# Replacements in a minibinder against an Acidithiobacillaceae AAA family ATPase

Target, an AAA family ATPase from Acidithiobacillaceae: MNPEILVLFTVGTSASGKSTWAQDLGKRFPHLQIAILERDQLRREQYGKSHDTAFSWTDWDVGQESEIQKQWVERLHDLLSADVLVLADTHIDPEQLTREASLLCEMGVREMALQYFPAQPLVELIRKDQSRSYPVGAAVLREQIQRLQPQDAYWQALEAAETSCAKLKA

Starting minibinder: SNEEKQENLMKLMEEKMEKLEKGEGVSAEEAYEMLIDIELKLIAIPNPSPEVKALFQRMYKMFKQYEYDIAAQ

A model of the two together, with the target as the first chain:
């Protein structure tokens, strides 16, 4: 693993531009190794192992989530050799952010930060979602907008993980 | 030379980091312009040294924290 790696967490609803932002980062810094890890990509890959049809959220088996978590951890080990790793999930639950940051700190990551995507009007998110390859739908977007917290909650979640990790390594 | 480009870029990054730490009247637009300046110079270095990359990683983290600090005001 690269001990100088910078890990960036995206925070925001579906359709807020997280994946596009992460891909653009690689274009902005073409001489850096920038990796992206998205649980939705893992879910689509897992779905394709047993289905000939295109991925659909309606058909996603939530019983697969423990397998997705296992694959996510395995991909972390592979991707921690990069210069920058973007964890491009929604991270709407600050406790998820704290758990992921704690794991990364235990693995030796010292530099972590956030890219926050503020809530957008539901109408705008629906329009953007409908143009995506795998729309999540208005009901999911409404719930995510309601659950999304102000940016300071996520910075506090990140700081809590770093503080706890520093105490264990002392 | 390539070594001179990298030394100059590291000095520039250290200078920008120091301004961000002090908060010496740096607007959001000015911080963004600082980042763009670094991006353009880094593009000119096809194989940046580990030292340049490490300094960039720390600086980029500071830019993200600075963006948050401005939004919180």
């Amino acid at each position: 693993m690269n001990p100088e790696i910078l890990v960036l967490f995206t925070v925001g609803t579906s359709a807020s531009g997280k994946s596009t932002w992460a891909q653009d980062l690689g274009k902005r810094f073409p001489h850096l190794q920038i990796a992206i890890l998205e649980r939705d990509q893992l879910r689509r890959e897992q779905y394709g192992k047993s289905h000939d049809t295109a991925f659909s959220w309606t058909d996603w088996d939530v019983g697969q989530e423990s397998e997705i978590q296992k694959q996510w951890v395995e991909r972390l080990h592979d991707l921690l050799s990069a210069d920058v790793l973007v964890l491009a999930d929604t991270h709407i639950d600050p406790e998820q952010l704290t758990r992921e940051a704690s794991l990364l700190c235990e693995m030796g990551v010292r530099e972590m930060a956030l890219q926050y995507f503020p809530a957008q009007p539901l109408v705008e998110l629906i329009r953007k979602d409908q143009s995506r390859s795998y729309p999540v739908g208005a009901a999911v977007l409404r719930e995510q907008i309601q659950r999304l917290q102000p940016q300071d909650a996520y910075w506090q979640a990140l700081e809590a993980a770093e503080t706890s990790c520093a105490k264990l390594k002392a | 030379s390539n070594e001179e480009k990298q030394e100059n870029l590291m000095k520039l990054m250290e200078e920008k980091m120091e301004k961000l730490e002090k908060g010496e009247g740096v607007s959001a637009e000015e911080a963004y312009e600082m980042l763009i300046d670094i991006e353009l110079k880094l593009i000119a270095i096809p194989n940046p040294s580990p030292e340049v990359k490490a300094l960039f990683q720390r600086m980029y983290k500071m830019f993200k924290q600075y963006e948050y600090d401005i939004a919180a005001q």

Every structure and effect on binding described here came from computational prediction, and none was measured.

## Step 1: E39N, L42K, K61R

In the starting binder, the first template, E39 lay against target R28 and F29 and formed a salt bridge with R28. Binder L42 touched target L32, and binder K61 paired with target E111 and E162. With E39N, L42K and K61R, the predicted grip loosened drastically.

No reliable pose emerged. Arginine kept the charge at 61, so the lost acid at 39 or the lysine beside a target leucine may have mattered more.

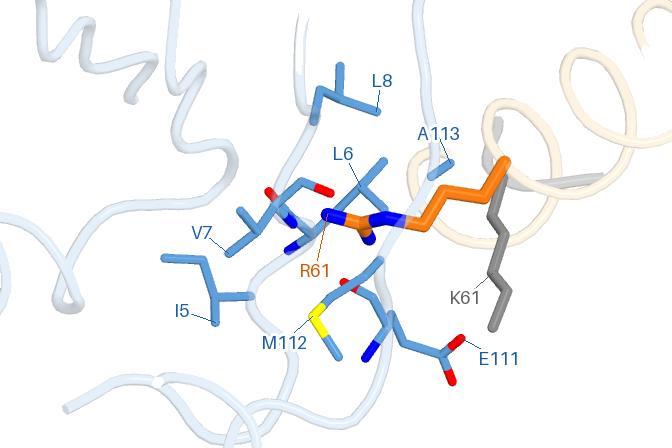
K61R overlaid on the template's pose near target L6, E111 and A113, with the old side chain gray, the new one orange and target residues blue. Throughout, dashed lines are the polar contacts of just the one model drawn; the text counts only contacts that most of the models share.

## Step 2: P46H, Q57R, K61V

Binder P46 grazed target H31, while binder Q57 rested on target E4 and L6 and hydrogen-bonded to the backbone of E4 and D83. Introducing P46H, Q57R and K61V was a major setback for predicted binding.

The variant could not be placed with confidence. Valine cannot form K61's salt bridges, and arginine may have fitted Q57's site poorly.

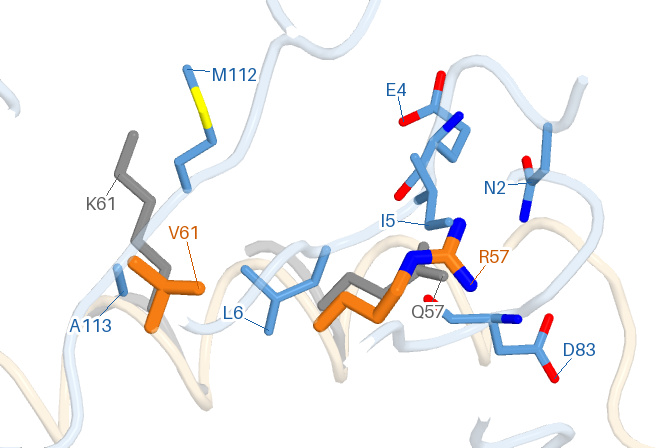
K61V and Q57R superposed on the template's pose, beside target E4, L6 and D83.

## Step 3: L35F, I45Q, K61D

Binder L35 and I45 only brushed target R28 and H31, respectively, whereas K61 held two salt bridges. Against the template, the L35F, I45Q, K61D variant ranked far lower for predicted binding.

Its position was uncertain. Repulsion between the new aspartate and the target's glutamates was a plausible contributor.

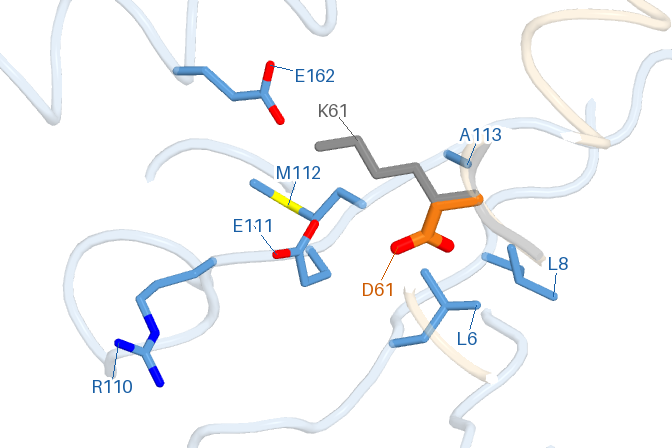
K61D in the template's pose, with target R110, E111 and E162.

## Step 4: E39M, F56L, K64D

Near E39, binder F56 packed against target F29 and L32. Binder K64 lay on target A113 and W155 and hydrogen-bonded to Q115. E39M, F56L and K64D together greatly weakened the modelled hold.

No dependable complex was found. Each replacement removed something potentially useful: an ion pair, an aromatic ring, or a long hydrogen-bond donor.

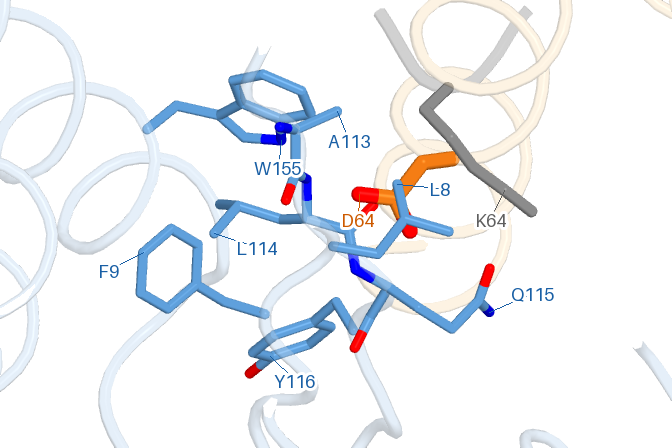
K64D overlaid on the template's pose, near target A113, Q115 and W155.

## Step 5: E39W, I45V, F56L

Binder E39 and F56 both touched target F29, with I45 at the margin by target H31. For predicted binding, E39W, I45V and F56L proved a severe setback.

The docking was unresolved. Tryptophan could not supply the charge opposite target R28, and leucine may have underfilled the space left by F56.

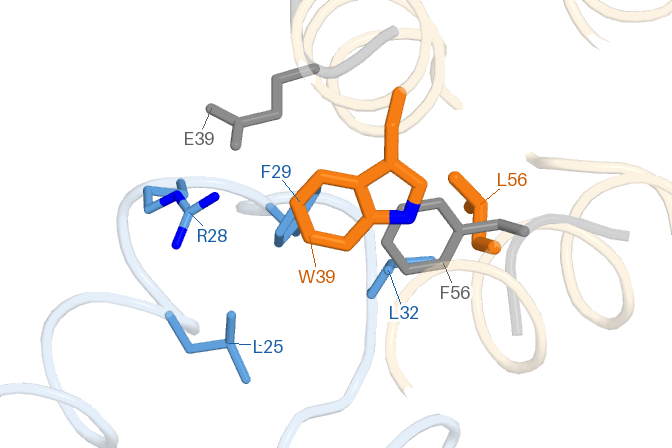
E39W and F56L set on the template's pose, facing target R28, F29 and L32.

## Step 6: Q57M, R58K, K61A

Binder R58 formed a salt bridge with target E4, between Q57's hydrogen bonds and K61's ion pairs. The Q57M, R58K, K61A variant fell far below the template in predicted binding.

No trustworthy pose remained. Lysine preserved the charge at 58, so suspicion fell on the polar groups lost at 57 and 61.

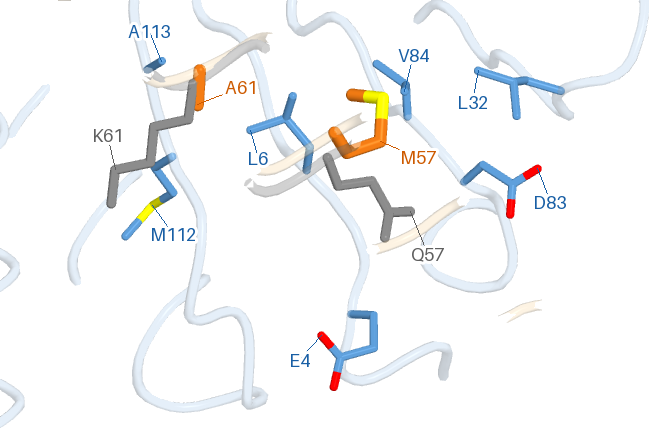
Q57M and K61A superposed on the template's pose, near target E4, L6 and D83.

## Step 7: A54T, Q57H, K61L

Binder A54, like Q57, sat against target E4, and K61 reached target E111 and E162. With A54T, Q57H and K61L, the computed grip slackened sharply.

Placement was again unreliable. Histidine may not have matched glutamine's reach, and leucine offered the acids no charge. The starting design remained the template.

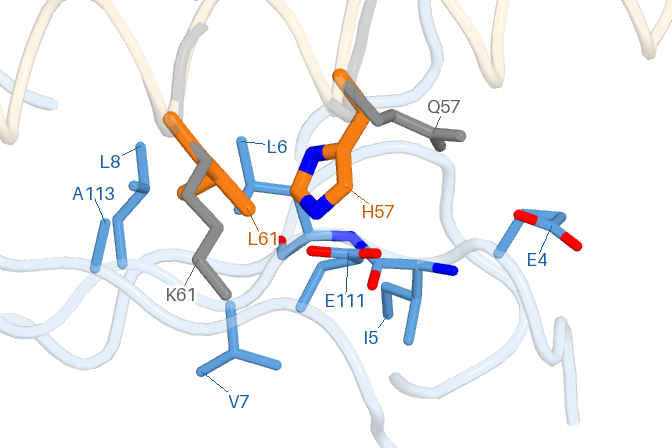
K61L and Q57H in the template's pose, beside target E4, L6 and E111.

## Step 8: K22A, I43A, A72Q

Binder I43 touched target P30 and made a backbone hydrogen bond to H31; binder K22 and A72 had no persistent contacts. Introducing K22A, I43A and A72Q improved predicted binding, and this variant became the template.

A43 kept both interactions, suggesting that isoleucine's bulk was unnecessary. Q72 just reached target D152, and A22 stayed out of contact. These small differences did not clearly explain the gain.

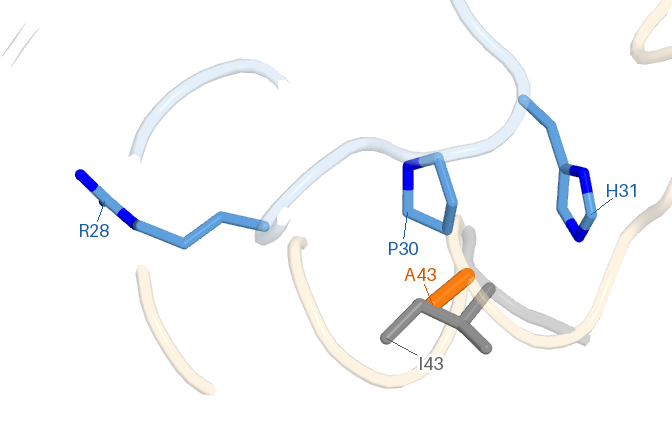
I43A beside target R28, P30 and H31.

## Step 9: Y60F, K64A, Y68W

Binder Y60 covered target L6, L8 and F29. Further along the same helix, K64 met target A113, Q115 and W155, and Y68 lay against target Q151, D152 and W155. Compared with the new template, the Y60F, K64A, Y68W variant ranked much lower for predicted binding.

F60 kept its partners and added target L25, but A64 retained only W155, and W68 lost Q151. The extra hydrophobic contact apparently could not offset these losses, though the missing tyrosine hydroxyls might also have mattered.

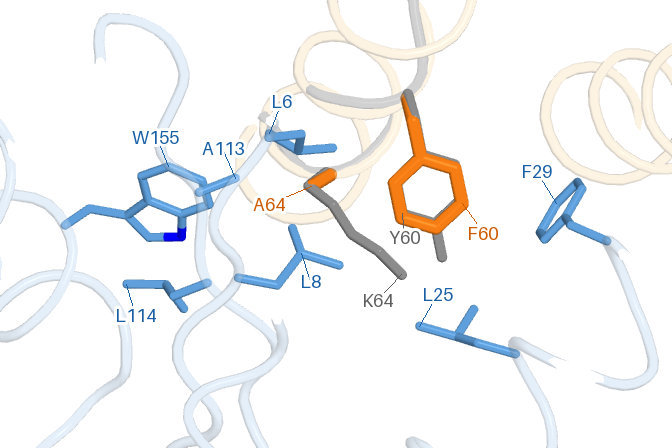
Y60F and K64A among target L6, L8, L25, F29, A113 and W155.

## Step 10: E39M, P46I, Q57I

Binder E39 rested on target R28 and F29, P46 skimmed target H31, and Q57 still bonded to the target backbone. E39M, P46I and Q57I loosened the predicted grip considerably.

The binding mode was left in doubt. Isoleucine's side chain cannot hydrogen-bond, and losing proline may have relaxed the binder's loop.

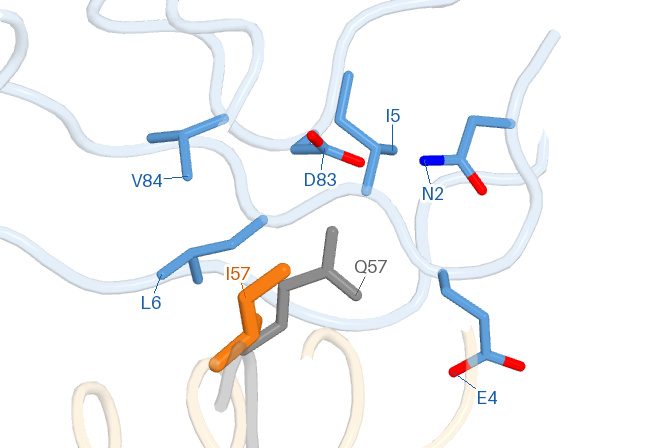
Q57I near target E4, L6 and D83.

## Step 11: L42M, R58L, Y68M

Binder L42 now touched both target F29 and L32, R58 paired with target E4, and Y68 lay by target W155. Introducing L42M, R58L and Y68M was a large setback for computed binding.

No convincing pose was obtained. Flexible methionines may have packed less well, and leucine gave up a charge beside E4.

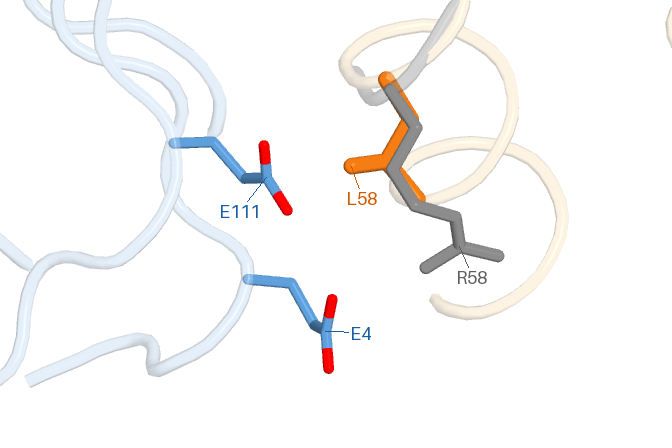
R58L overlaid on the template's pose, with target E4 and E111.

## Step 12: P48I, K53Q, A71Y

Binder P48 sat against target H31, K53 lay along target L32 and ion-paired with D83, and A71 grazed target Q151. Set against the template, the P48I, K53Q, A71Y variant ranked far lower for predicted binding.

Its placement was doubtful. Neutralizing K53 was one possible cause, alongside an altered loop or crowding by the tyrosine.

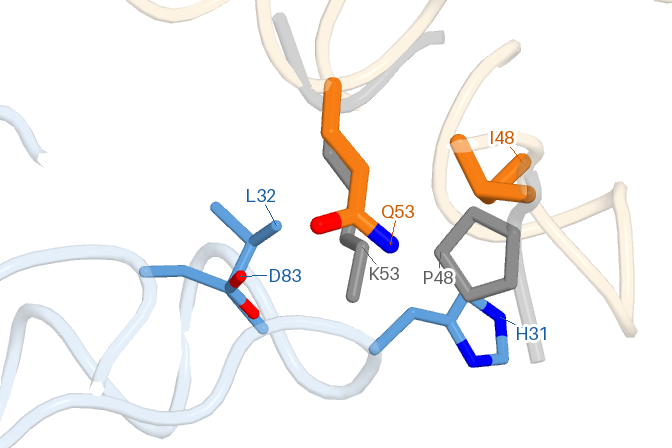
K53Q and P48I beside target H31, L32 and D83.

## Step 13: V26M, A43G, Q65K

Binder V26 made no lasting contact, A43 met target P30 and H31, and Q65 rested on target W155. V26M, A43G and Q65K tightened the predicted grip, and the variant became the template.

K65 stayed on W155 and added a salt bridge with target E159. G43 lost P30 but kept the backbone bond to H31, while M26 remained uninvolved. Elsewhere, binder K64 gained packing against target Q115, and binder Y60 lost target F29. The new ion pair was the likeliest benefit, although it was not tested alone.

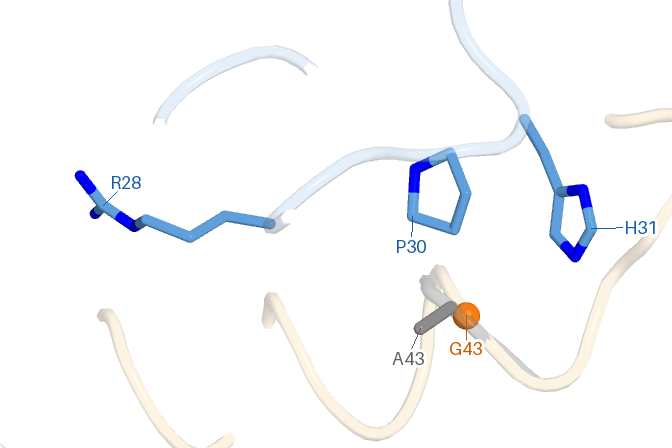
A43G next to target R28, P30 and H31.

## Step 14: Q57K, M59T, A71S

Binder Q57 held its bonds to the backbone of target E4 and D83; binder M59 and A71 had no consistent partners. Introducing Q57K, M59T and A71S set predicted binding back a long way.

K57 kept those bonds and gained a salt bridge with D83, though it stopped packing against E4. S71 brushed target Q151, and T59 touched nothing steadily. Binder P46 and Y60 picked up packing against target H31 and L25, respectively. However, binder E39 lost its packing on target R28, L42 lost target L32, and G43 lost its bond to H31. A shift of the binder's second helix may have outweighed the new ion pair.

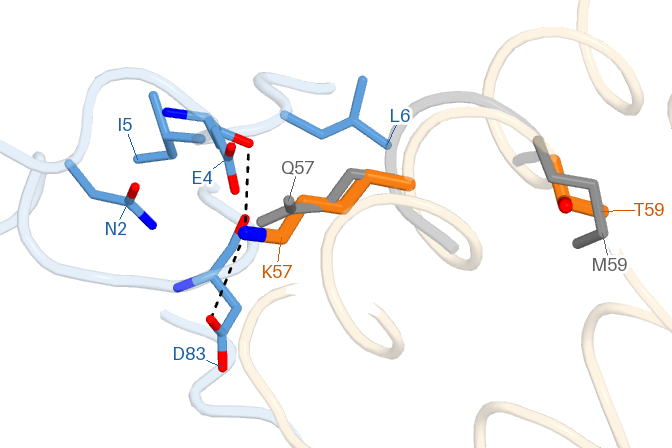
Q57K and M59T, with target E4, L6 and D83.

## Step 15: E18A, M59T, K64L

Binder E18 and M59 lacked stable target contacts, whereas K64 lay across target A113, Q115 and W155 and hydrogen-bonded to Q115. Relative to the template, the E18A, M59T, K64L variant ranked lower for predicted binding.

L64 touched only A113, although binder Y60 gained target L25. A18 and T59 stayed out of contact. Leucine probably lacked the reach and polar tip needed here, as had aspartate's short acid and alanine's methyl in their own ways, but effects on the binder's fold could not be excluded.

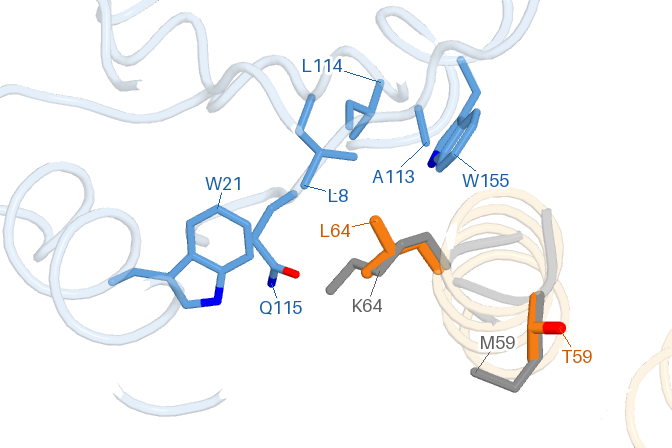
K64L and M59T, with target A113, Q115 and W155.

## The resulting design

The best design was that of step 13, carrying K22A, V26M, I43G, Q65K and A72Q relative to the start. Its predicted binding was far better than the starting design's, and its interface was modelled with confidence.

Final sequence: SNEEKQENLMKLMEEKMEKLEAGEGMSAEEAYEMLIDIELKLGAIPNPSPEVKALFQRMYKMFKKYEYDIAQQ

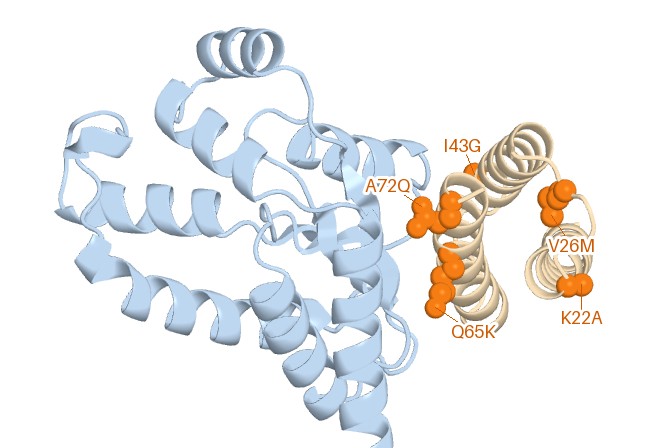
The final complex, with the target pale blue, the binder pale orange and side chains differing from the start as orange spheres.

## What this target wants

Because replacements always came in threes, preferences at single positions remained inferences. The predictions favored a hydrophobic core, with binder L42 and F56 on target F29 and L32, and binder Y60 on the target's strand residues L6 and L8. Binder Y68 supplied another aromatic ring by target W155.

Around this core, they favored complementary charges: binder E39 opposite target R28, K53 opposite D83, K61 opposite E111 and E162, and K65 opposite E159. Binder Q57 provided a neutral amide for the target backbone, and K64 a long donor for target Q115. Position 43 bonded to target H31 through backbone and could be small, with binder P48 packing nearby.

The predictions argued against acids facing the target's acidic patches and against shortening K64. Every variant that replaced binder E39, F56, Q57 or K61 fared far worse, even those with conservative substitutions, so the favored course was to preserve these residues and add complementary charge at the rim.